# Tuning a minibinder against a clostridial minor capsid protein

The target is a minor capsid protein from Clostridia, or possibly one domain of it: MGKIAHVSSKVNISKVLIAGLKQAAITCLEQTGEALHTQIIADEVMPFDQGTMQNEQTFVDTSASKSGTVTLTTTSPQARRLYFHPEYDYQRVNNANAGGLWADDYIDGSKKDFCKTTFKKLYKLKTGV

The starting binder has 63 residues: MKKKRREISRRRIRFPLNSNGLYIEFLLTIIVYEEIEKKNPKKKKYYLVIELKLDVDIKAPDD

Computed backbone of the complex, before any changes:
Amino acid sequence: MGKIAHVSSKVNISKVLIAGLKQAAITCLEQTGEALHTQIIADEVMPFDQGTMQNEQTFVDTSASKSGTVTLTTTSPQARRLYFHPEYDYQRVNNANAGGLWADDYIDGSKKDFCKTTFKKLYKLKTGV
Amino acid sequence: MKKKRREISRRRIRFPLNSNGLYIEFLLTIIVYEEIEKKNPKKKKYYLVIELKLDVDIKAPDD
Repeated sequence: MGKIAHVSSKVNISKVLIAGLKQAAITCLEQTGEALHTQIIADEVMPFDQGTMQNEQTFVDTSASKSGTVTLTTTSPQARRLYFHPEYDYQRVNNANAGGLWADDYIDGSKKDFCKTTFKKLYKLKTGV
Repeated sequence: MKKKRREISRRRIRFPLNSNGLYIEFLLTIIVYEEIEKKNPKKKKYYLVIELKLDVDIKAPDD
């Protein structure tokens, strides 16, 4: 029933609605990034020698969130090598599930719905929908 | 100094924003960035990124 008026060049009513939805989504995206970081640590999936990679060298970057981008960035020099070598014998004293490919499950594996579900919960809390 | 971007894995999710079917697309991407130092091209820095991206153009359902 909501018909968006196709008005010449300037549709100001739709712009206010759209801007509000965008801001809510951007805020929830930032919060989802933080939740993903926390969840990855809690899931104990990253390689762990001293814990530096997950605790100090992995961080949420929100500097481009107004453009719709939030990243979880790992700057550890060994991260690429460890990610692509799941056949390595990883220490599991501290992280019981330590291994390579630790992010893959959150994209298309057993945890593929985590980010979607988290974003949905946060969006519902923020907007009441 | 330039960074090379290599996309490893991507997943696109449509997320409904309201009951009228307005939605936004949510992209999950694993990226490896390679940074090559110009003064010493044999030195490479790599970092791994999980990118959470909204296509900020909110869309209406299209039948």

The site combines an exposed strand edge with neighbouring helices. The binder's third strand pairs with the target's Gly68 to Thr74 through backbone hydrogen bonds, while its first two strands cover helical residues such as the target's Phe84, Ile107, Phe119 and Tyr123.

All structures and binding effects here come from computer prediction, not laboratory measurement. Each mutant is built on, and compared with, the best design so far, called the baseline. Changes always refer to the binder, and the residues they contact belong to the target.

## Mutant 1

Phe15Gly + Val32Gln + Lys53Phe is predicted to impair binding severely. Glycine removes the ring that lay against the target's Phe119, Lys120 and Tyr123. Gln32 gains a hydrogen bond to Arg80 but leaves Phe84, and Phe53 rests on Gly68. Lost hydrophobic cover is a likely cost, and the starting design remains the baseline.

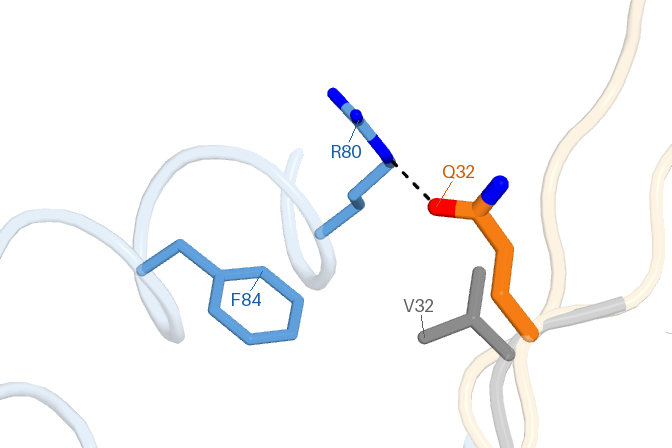
Val32Gln near the target's Arg80 and Phe84, with the old side chain gray, the new one orange and target residues blue. In every panel, a dashed line is a polar contact in that particular model; only those that persist from model to model count as bonds in the text.

## Mutant 2

Arg11His + Phe26Leu + Glu51Pro ranks far worse, with no reliable placement on the target. In the baseline, Arg11 forms a salt bridge with the target's Asp113, Phe26 meets Leu29 and Cys115, and Glu51 lies over Thr69 and Thr71. Proline lacks a backbone NH and distorts strands, so it may disturb the pairing.

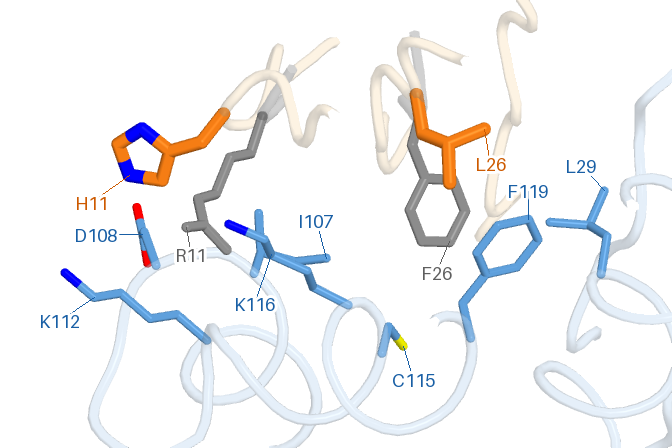
Arg11His and Phe26Leu overlaid on the baseline pose, near target residues Leu29, Ile107, Lys112 and Cys115.

## Mutant 3

Arg11Gly + Ile50Tyr is predicted to be tolerated, leaving the baseline as it is. The binder moves, and position 11 loses its salt bridge and its hydrogen bond to the target's Lys112 backbone. Tyr50 keeps the strand pairing and reaches Tyr106 and Ile107, hydrogen bonding to the Tyr106 backbone. Gain and loss may cancel.

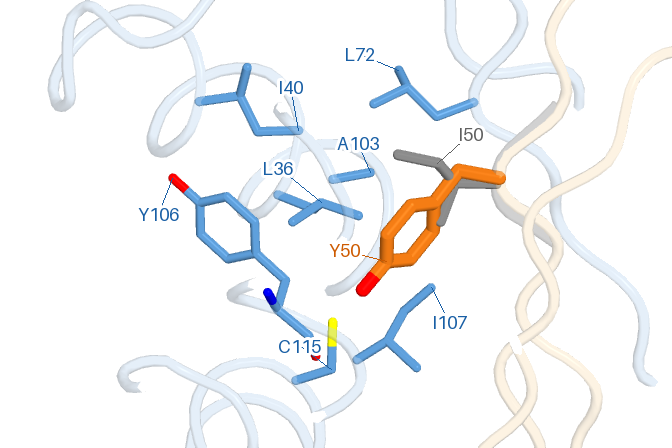
Ile50Tyr among the target's Leu36, Leu72, Ala103, Tyr106 and Ile107.

## Mutant 4

With Ile36Glu + Val49Ile + Glu51Lys, predicted affinity falls. Position 36 has no lasting contact either way. Ile49 trades the target's Thr71 and Thr73 for Thr75, and Lys51 keeps Thr71 but loses Thr69. As the binder resettles, its Ile50 leaves Ala103 and its Leu52 leaves Thr32, suggesting a less snug third strand.

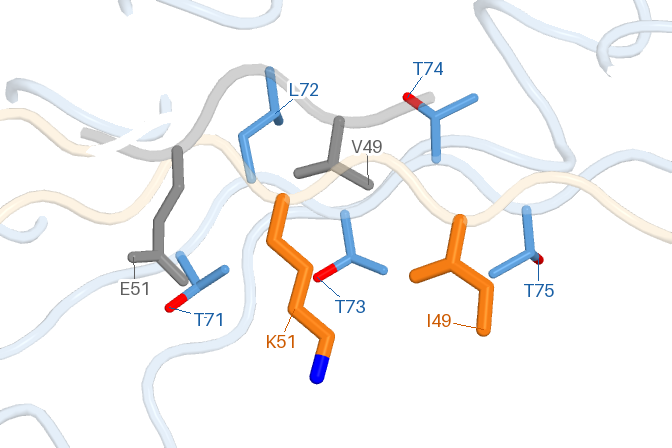
Glu51Lys and Val49Ile beside the target's Thr71 to Thr75, with the old binder overlaid on the new pose.

## Mutant 5

Ile50Leu + Lys53Tyr ranks worse. Leu50 still bonds to the target's Leu72 backbone and touches Leu36, but exchanges side-chain contact with Leu72 and Ala103 for Ile107. Tyr53 settles against Gly68, which lysine only grazed. Isoleucine's branching near the backbone may suit this strand better, though the tyrosine could also be responsible.

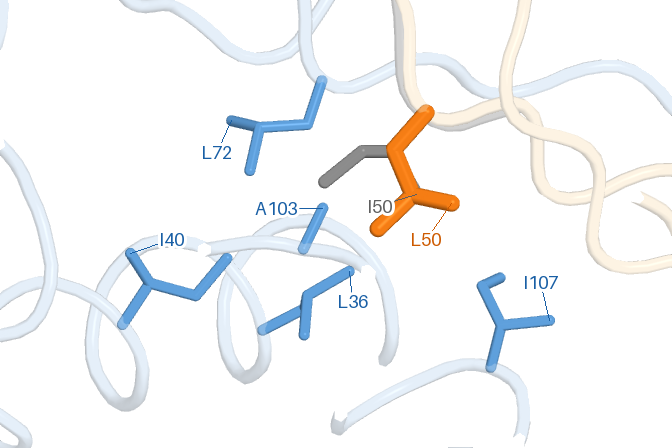
Ile50Leu with the target's Leu36, Ile40, Leu72, Ala103 and Ile107.

## Mutant 6

Val49Ile + Glu51Lys + Leu52Lys is predicted to be very damaging, and no trustworthy complex emerges. Leu52 had nestled against the target's Leu29 and Thr32, a mostly nonpolar spot that may reject lysine. The other two changes, over the target's threonines, also appear in the weaker-ranked mutant 4.

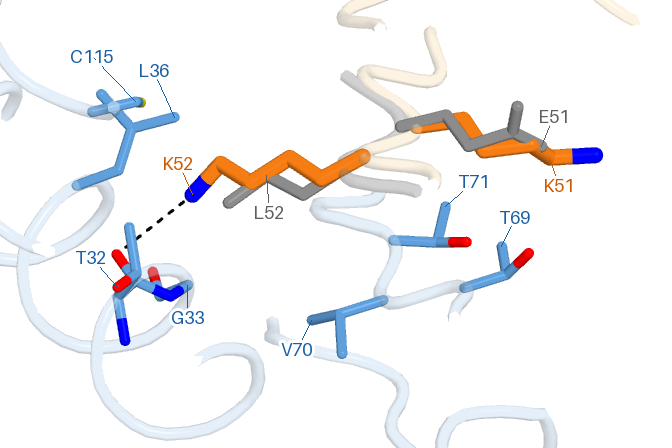
Leu52Lys and Glu51Lys near the target's Thr32, Leu36, Thr69, Val70 and Thr71.

## Mutant 7

For Phe15Leu + Leu52Phe + Val56Ile, predicted binding is about unchanged, so the baseline stays. Leu15 keeps the target's Phe119 and Lys120, swapping Tyr123 for Lys116. Phe52 extends leucine's reach to Gly33, Leu36, Val70 and Cys115, and Ile56 meets Lys22. However, binder Phe26 loses Cys115 and binder Leu54 loses Phe119, perhaps offsetting the gains.

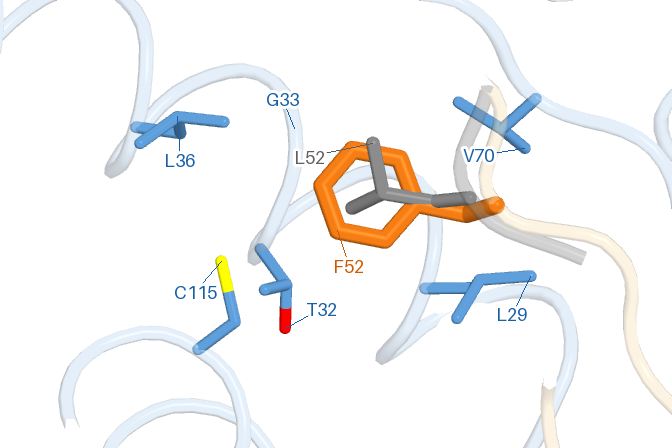
Leu52Phe surrounded by the target's Leu29, Thr32, Gly33, Leu36, Val70 and Cys115.

## Mutant 8

Predicted affinity falls sharply for Arg11Asn + Ile30Trp + Leu52Glu, whose position on the target is uncertain. Asparagine cannot replace arginine's salt bridge, and glutamate brings charge to a nonpolar contact. Tryptophan may be too bulky where Ile30 fitted against the target's Tyr83, Ala103, Asp104 and Ile107. These effects cannot be separated here.

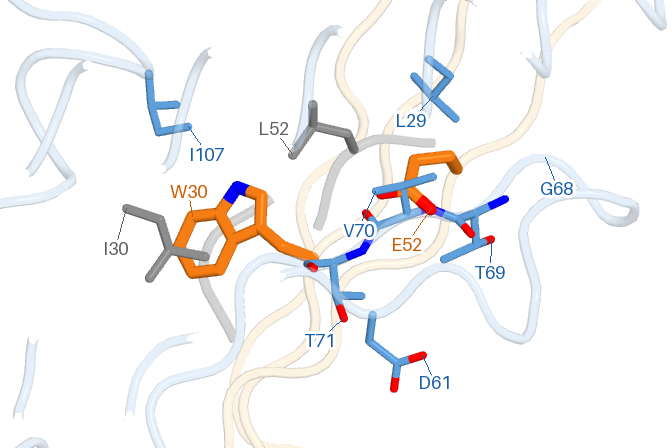
Leu52Glu and Ile30Trp overlaid on the baseline pose, near the target's Leu29, Val70 and Ile107.

## Mutant 9

Ile24Met + Leu52Glu is predicted to improve binding and becomes the baseline. Met24 reaches the target's Leu21, where isoleucine only brushed Ala25. Glu52 gives up Leu29 but keeps Thr32 and the Val70 backbone bond, so glutamate alone need not explain mutant 8.

The binder also repositions: its Lys3 forms a salt bridge with Asp104, its Arg5 replaces Ile8 against Phe84, and its Arg11 leaves Ile107. The benefit may lie in this new seating, since glutamate's own contacts do not explain it.

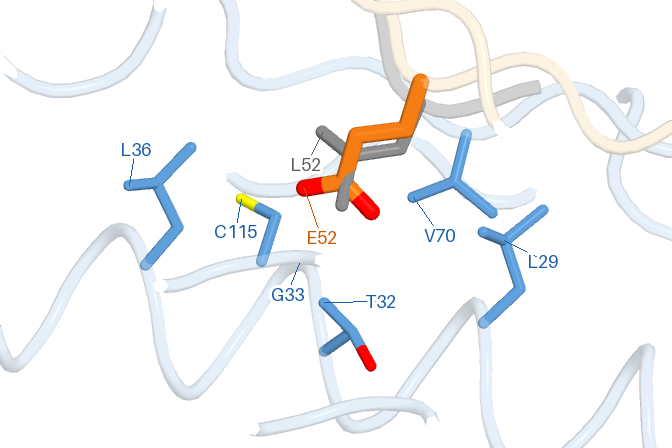
Leu52Glu beside the target's Leu29, Thr32, Leu36, Val70 and Cys115.

## Mutant 10

Met24Ile + Tyr47Asn + Val49Ile ranks better and is carried forward, Glu52 included. Restoring Ile24 loosens the contact with the target's Leu21, so methionine is not essential. Asn47 keeps Thr73 and releases Thr75, while Ile49 spans Thr71 and Thr73, where valine reached only Thr71.

The new Lys3 and Arg5 contacts disappear, but binder Ile8 returns to Phe84, and Arg11 regains Ile107 and the Lys112 backbone. A closer fit along the threonines may help the first strand settle.

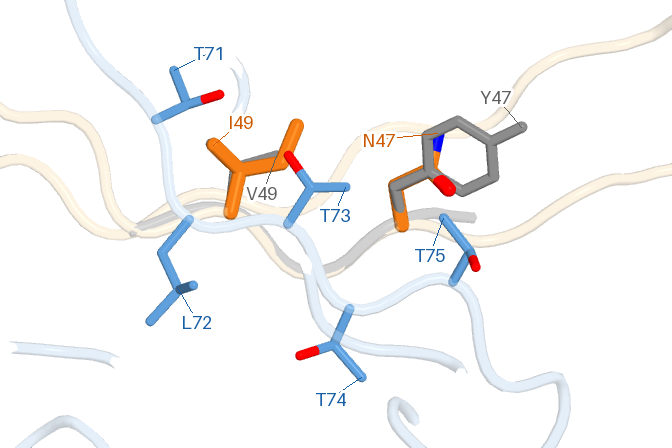
Tyr47Asn and Val49Ile along the target strand from Thr71 to Thr75.

## Mutant 11

Lys4Ile + Asn47Tyr is predicted to impair binding strongly. Position 4 makes no stable contact before or after. Tyr47 sits on the target's Thr75 instead of Thr73, and the binder shifts, losing the Ile8 and Arg11 contacts just recovered. That points toward the tyrosine, although an indirect effect of Ile4 remains possible.

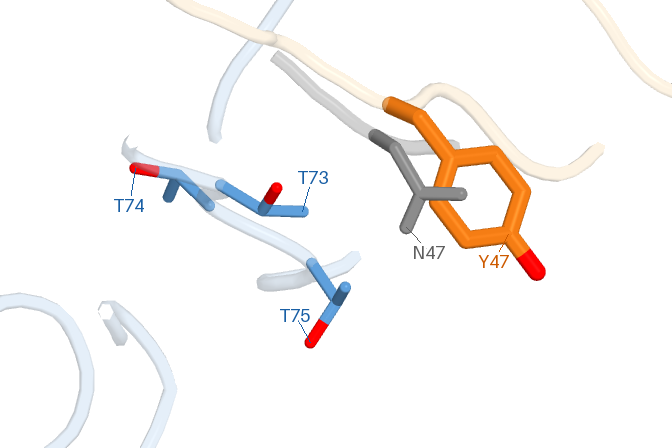
Asn47Tyr next to the target's Thr73, Thr74 and Thr75.

## Mutant 12

Ile13Val + Glu52Asp + Lys53Val ranks far worse and yields no dependable binding mode. Every side chain shortens: Ile13 had touched the target's Lys116, Glu52 lay against Thr32, and Lys53 skimmed Gly68 and Thr69. Aspartate holds its charge close to the backbone and generally favors strands less than glutamate, which could upset the pairing.

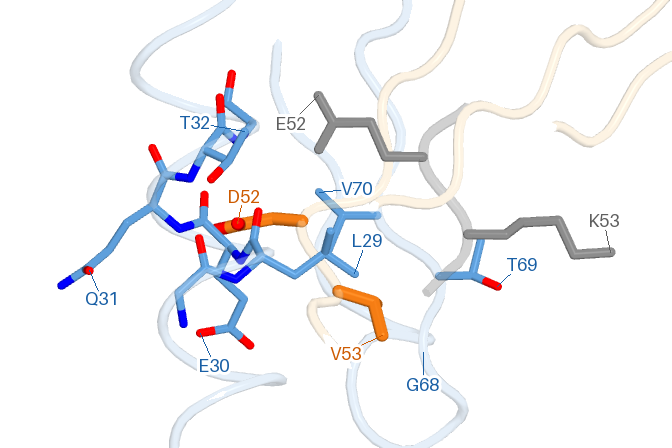
Glu52Asp and Lys53Val overlaid on the baseline pose, near the target's Thr32, Gly68, Thr69 and Val70.

## Mutant 13

Ser19Val + Tyr46Trp + Asp63Glu is predicted to be neutral and is not kept. Val19 loses serine's hydrogen bond to the target's Val129 backbone but adds contact with Leu21. Trp46 retains Arg80 and adds Ala79, while position 63 loses a faint contact with Lys10. These peripheral positions appear accommodating.

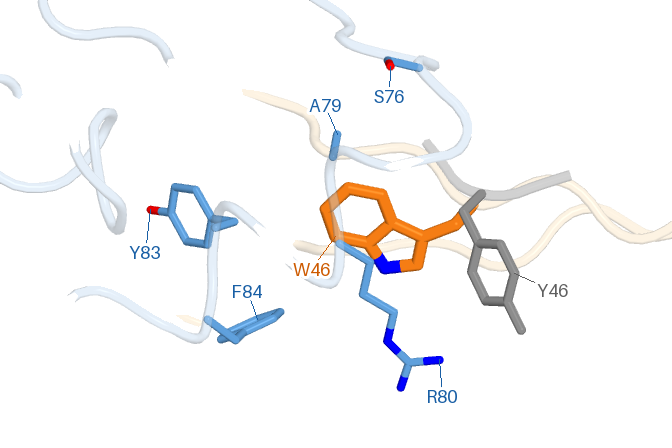
Tyr46Trp near the target's Ser76, Ala79, Arg80, Tyr83 and Phe84.

## Mutant 14

With Asn47Tyr + Asp55Lys, predicted affinity drops steeply and the binder cannot be placed with confidence. Asn47 had rested on the target's Thr73, whereas Asp55 had no consistent partner. The parallel with mutant 11 strengthens the case against Tyr47 in this baseline, though the charge reversal may contribute.

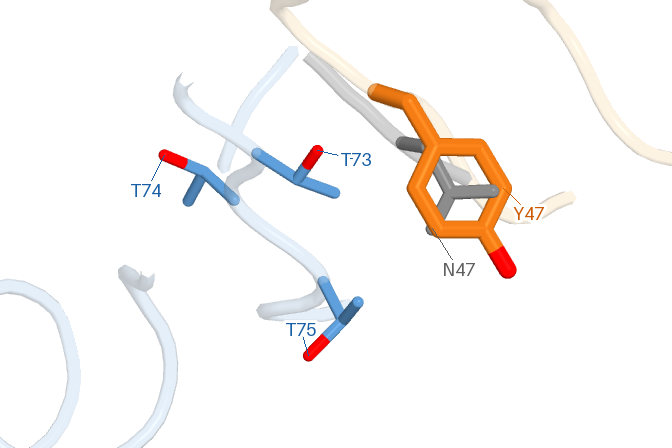
Asn47Tyr with target residues Thr73 to Thr75.

## Mutant 15

Phe26Ile + Glu52Leu is predicted to be highly damaging. Ile26 still meets the target's Phe119 and Tyr123, and Leu52 recovers Leu29. Yet the binder moves, pulling its Phe15 off Lys116 and its Leu17 off Lys124 and Val129. Those losses may outweigh the restored hydrophobic contact.

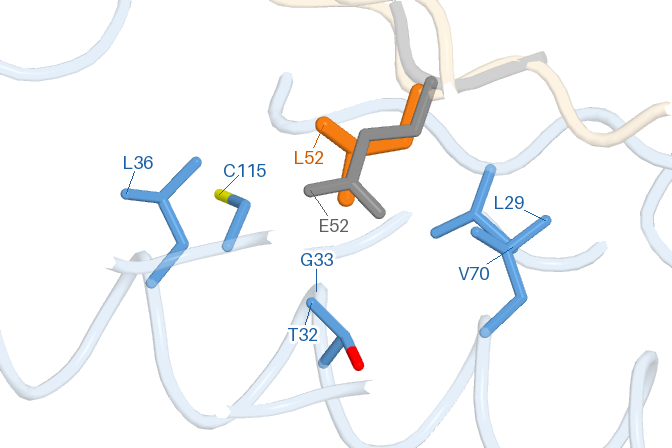
Glu52Leu among the target's Leu29, Thr32, Leu36, Val70 and Cys115.

## Mutant 16

Leu17Gln + Phe26Tyr + Asp63Val ranks much worse. Binder Leu17 had covered the target's Tyr123, Lys124 and Val129, but polar glutamine only skims Lys120 and Val129. Tyr26 keeps Phe119 and Tyr123, and position 63 had little to lose. Leucine's removal is the clearest suspect, although the added hydroxyl may also cost something.

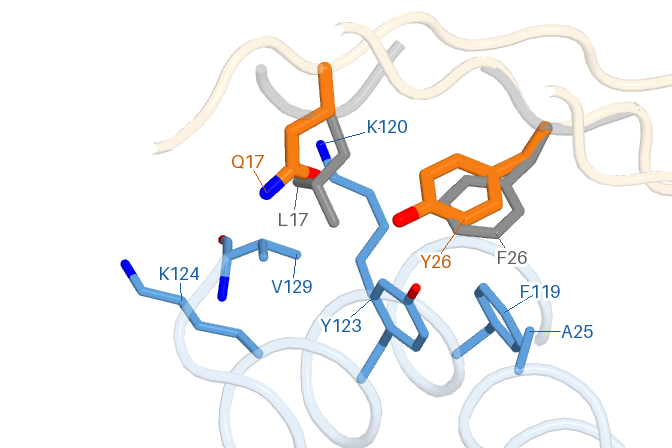
Phe26Tyr and Leu17Gln near the target's Phe119, Lys120, Tyr123, Lys124 and Val129.

## Mutant 17

Arg11Pro + Leu28Phe + Glu52Val brings a large fall in predicted affinity. Pro11 touches the target's Lys116 but forfeits Ile107, Lys112 and Asp113. Phe28 leaves Cys115 and Lys116 for Phe119, and Val52 keeps its backbone bond but loses Thr32. In the altered pose, binder Phe15 leaves Phe119, perhaps displaced by the new ring.

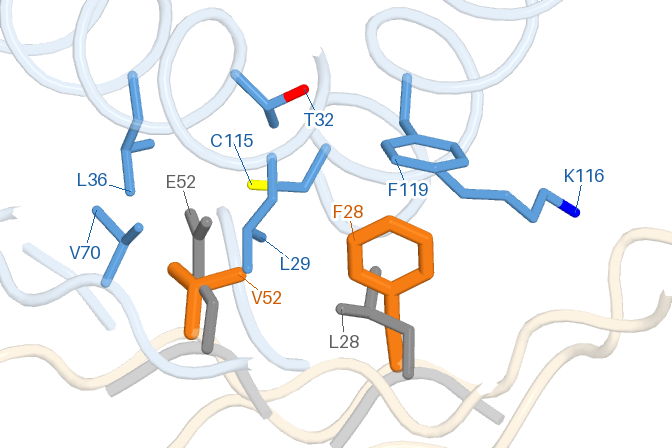
Glu52Val and Leu28Phe with the target's Leu29, Thr32, Val70, Cys115, Lys116 and Phe119.

## The best design and what the target favors

Mutant 10 is the best overall. It differs from the start by Tyr47Asn + Val49Ile + Leu52Glu and ranks far better, with a confidently predicted interface: MKKKRREISRRRIRFPLNSNGLYIEFLLTIIVYEEIEKKNPKKKKYNLIIEEKLDVDIKAPDD

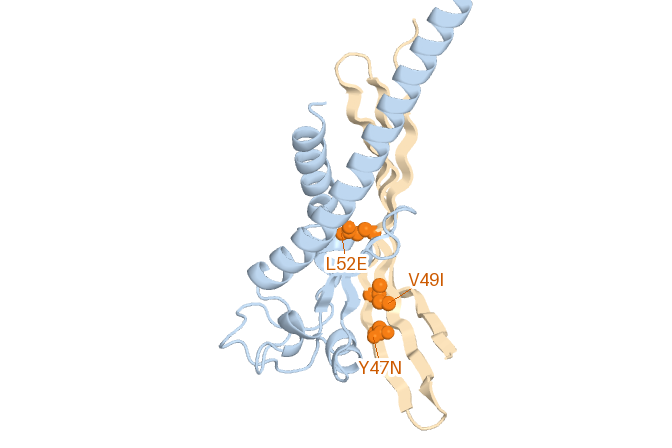
The final complex, with the target pale blue, the binder pale orange and side chains that differ from the start as orange spheres.

Every mutant combines changes, so preferences at single positions are inferences. The predictions favor an intact edge strand, with binder Leu48, Ile50, Glu52 and Leu54 bonding to the backbones of the target's Thr74, Leu72, Val70 and Gly68. Position 50 suits isoleucine against Leu36 and Ala103, with room for tyrosine. Asn47, Ile49 and Glu51 suit the target's row of threonines. Glutamate is favored at 52 in this design, even though larger nonpolar residues touch more of the target.

Over the helices, the predictions favor hydrophobic side chains at binder positions 15, 17, 26, 28 and 30, covering the target's Ile107, Cys115, Phe119, Tyr123 and Val129. Binder Arg11 adds a salt bridge to Asp113, though one mutant loses it without a net penalty.

They argue against proline in the contacting strands, lysine at 51, aspartate or valine at 52, stripping hydrophobic bulk from 15 or 17, and returning tyrosine to 47 in this design. Extra local contacts seem to count for little unless the rest of the binder stays well seated.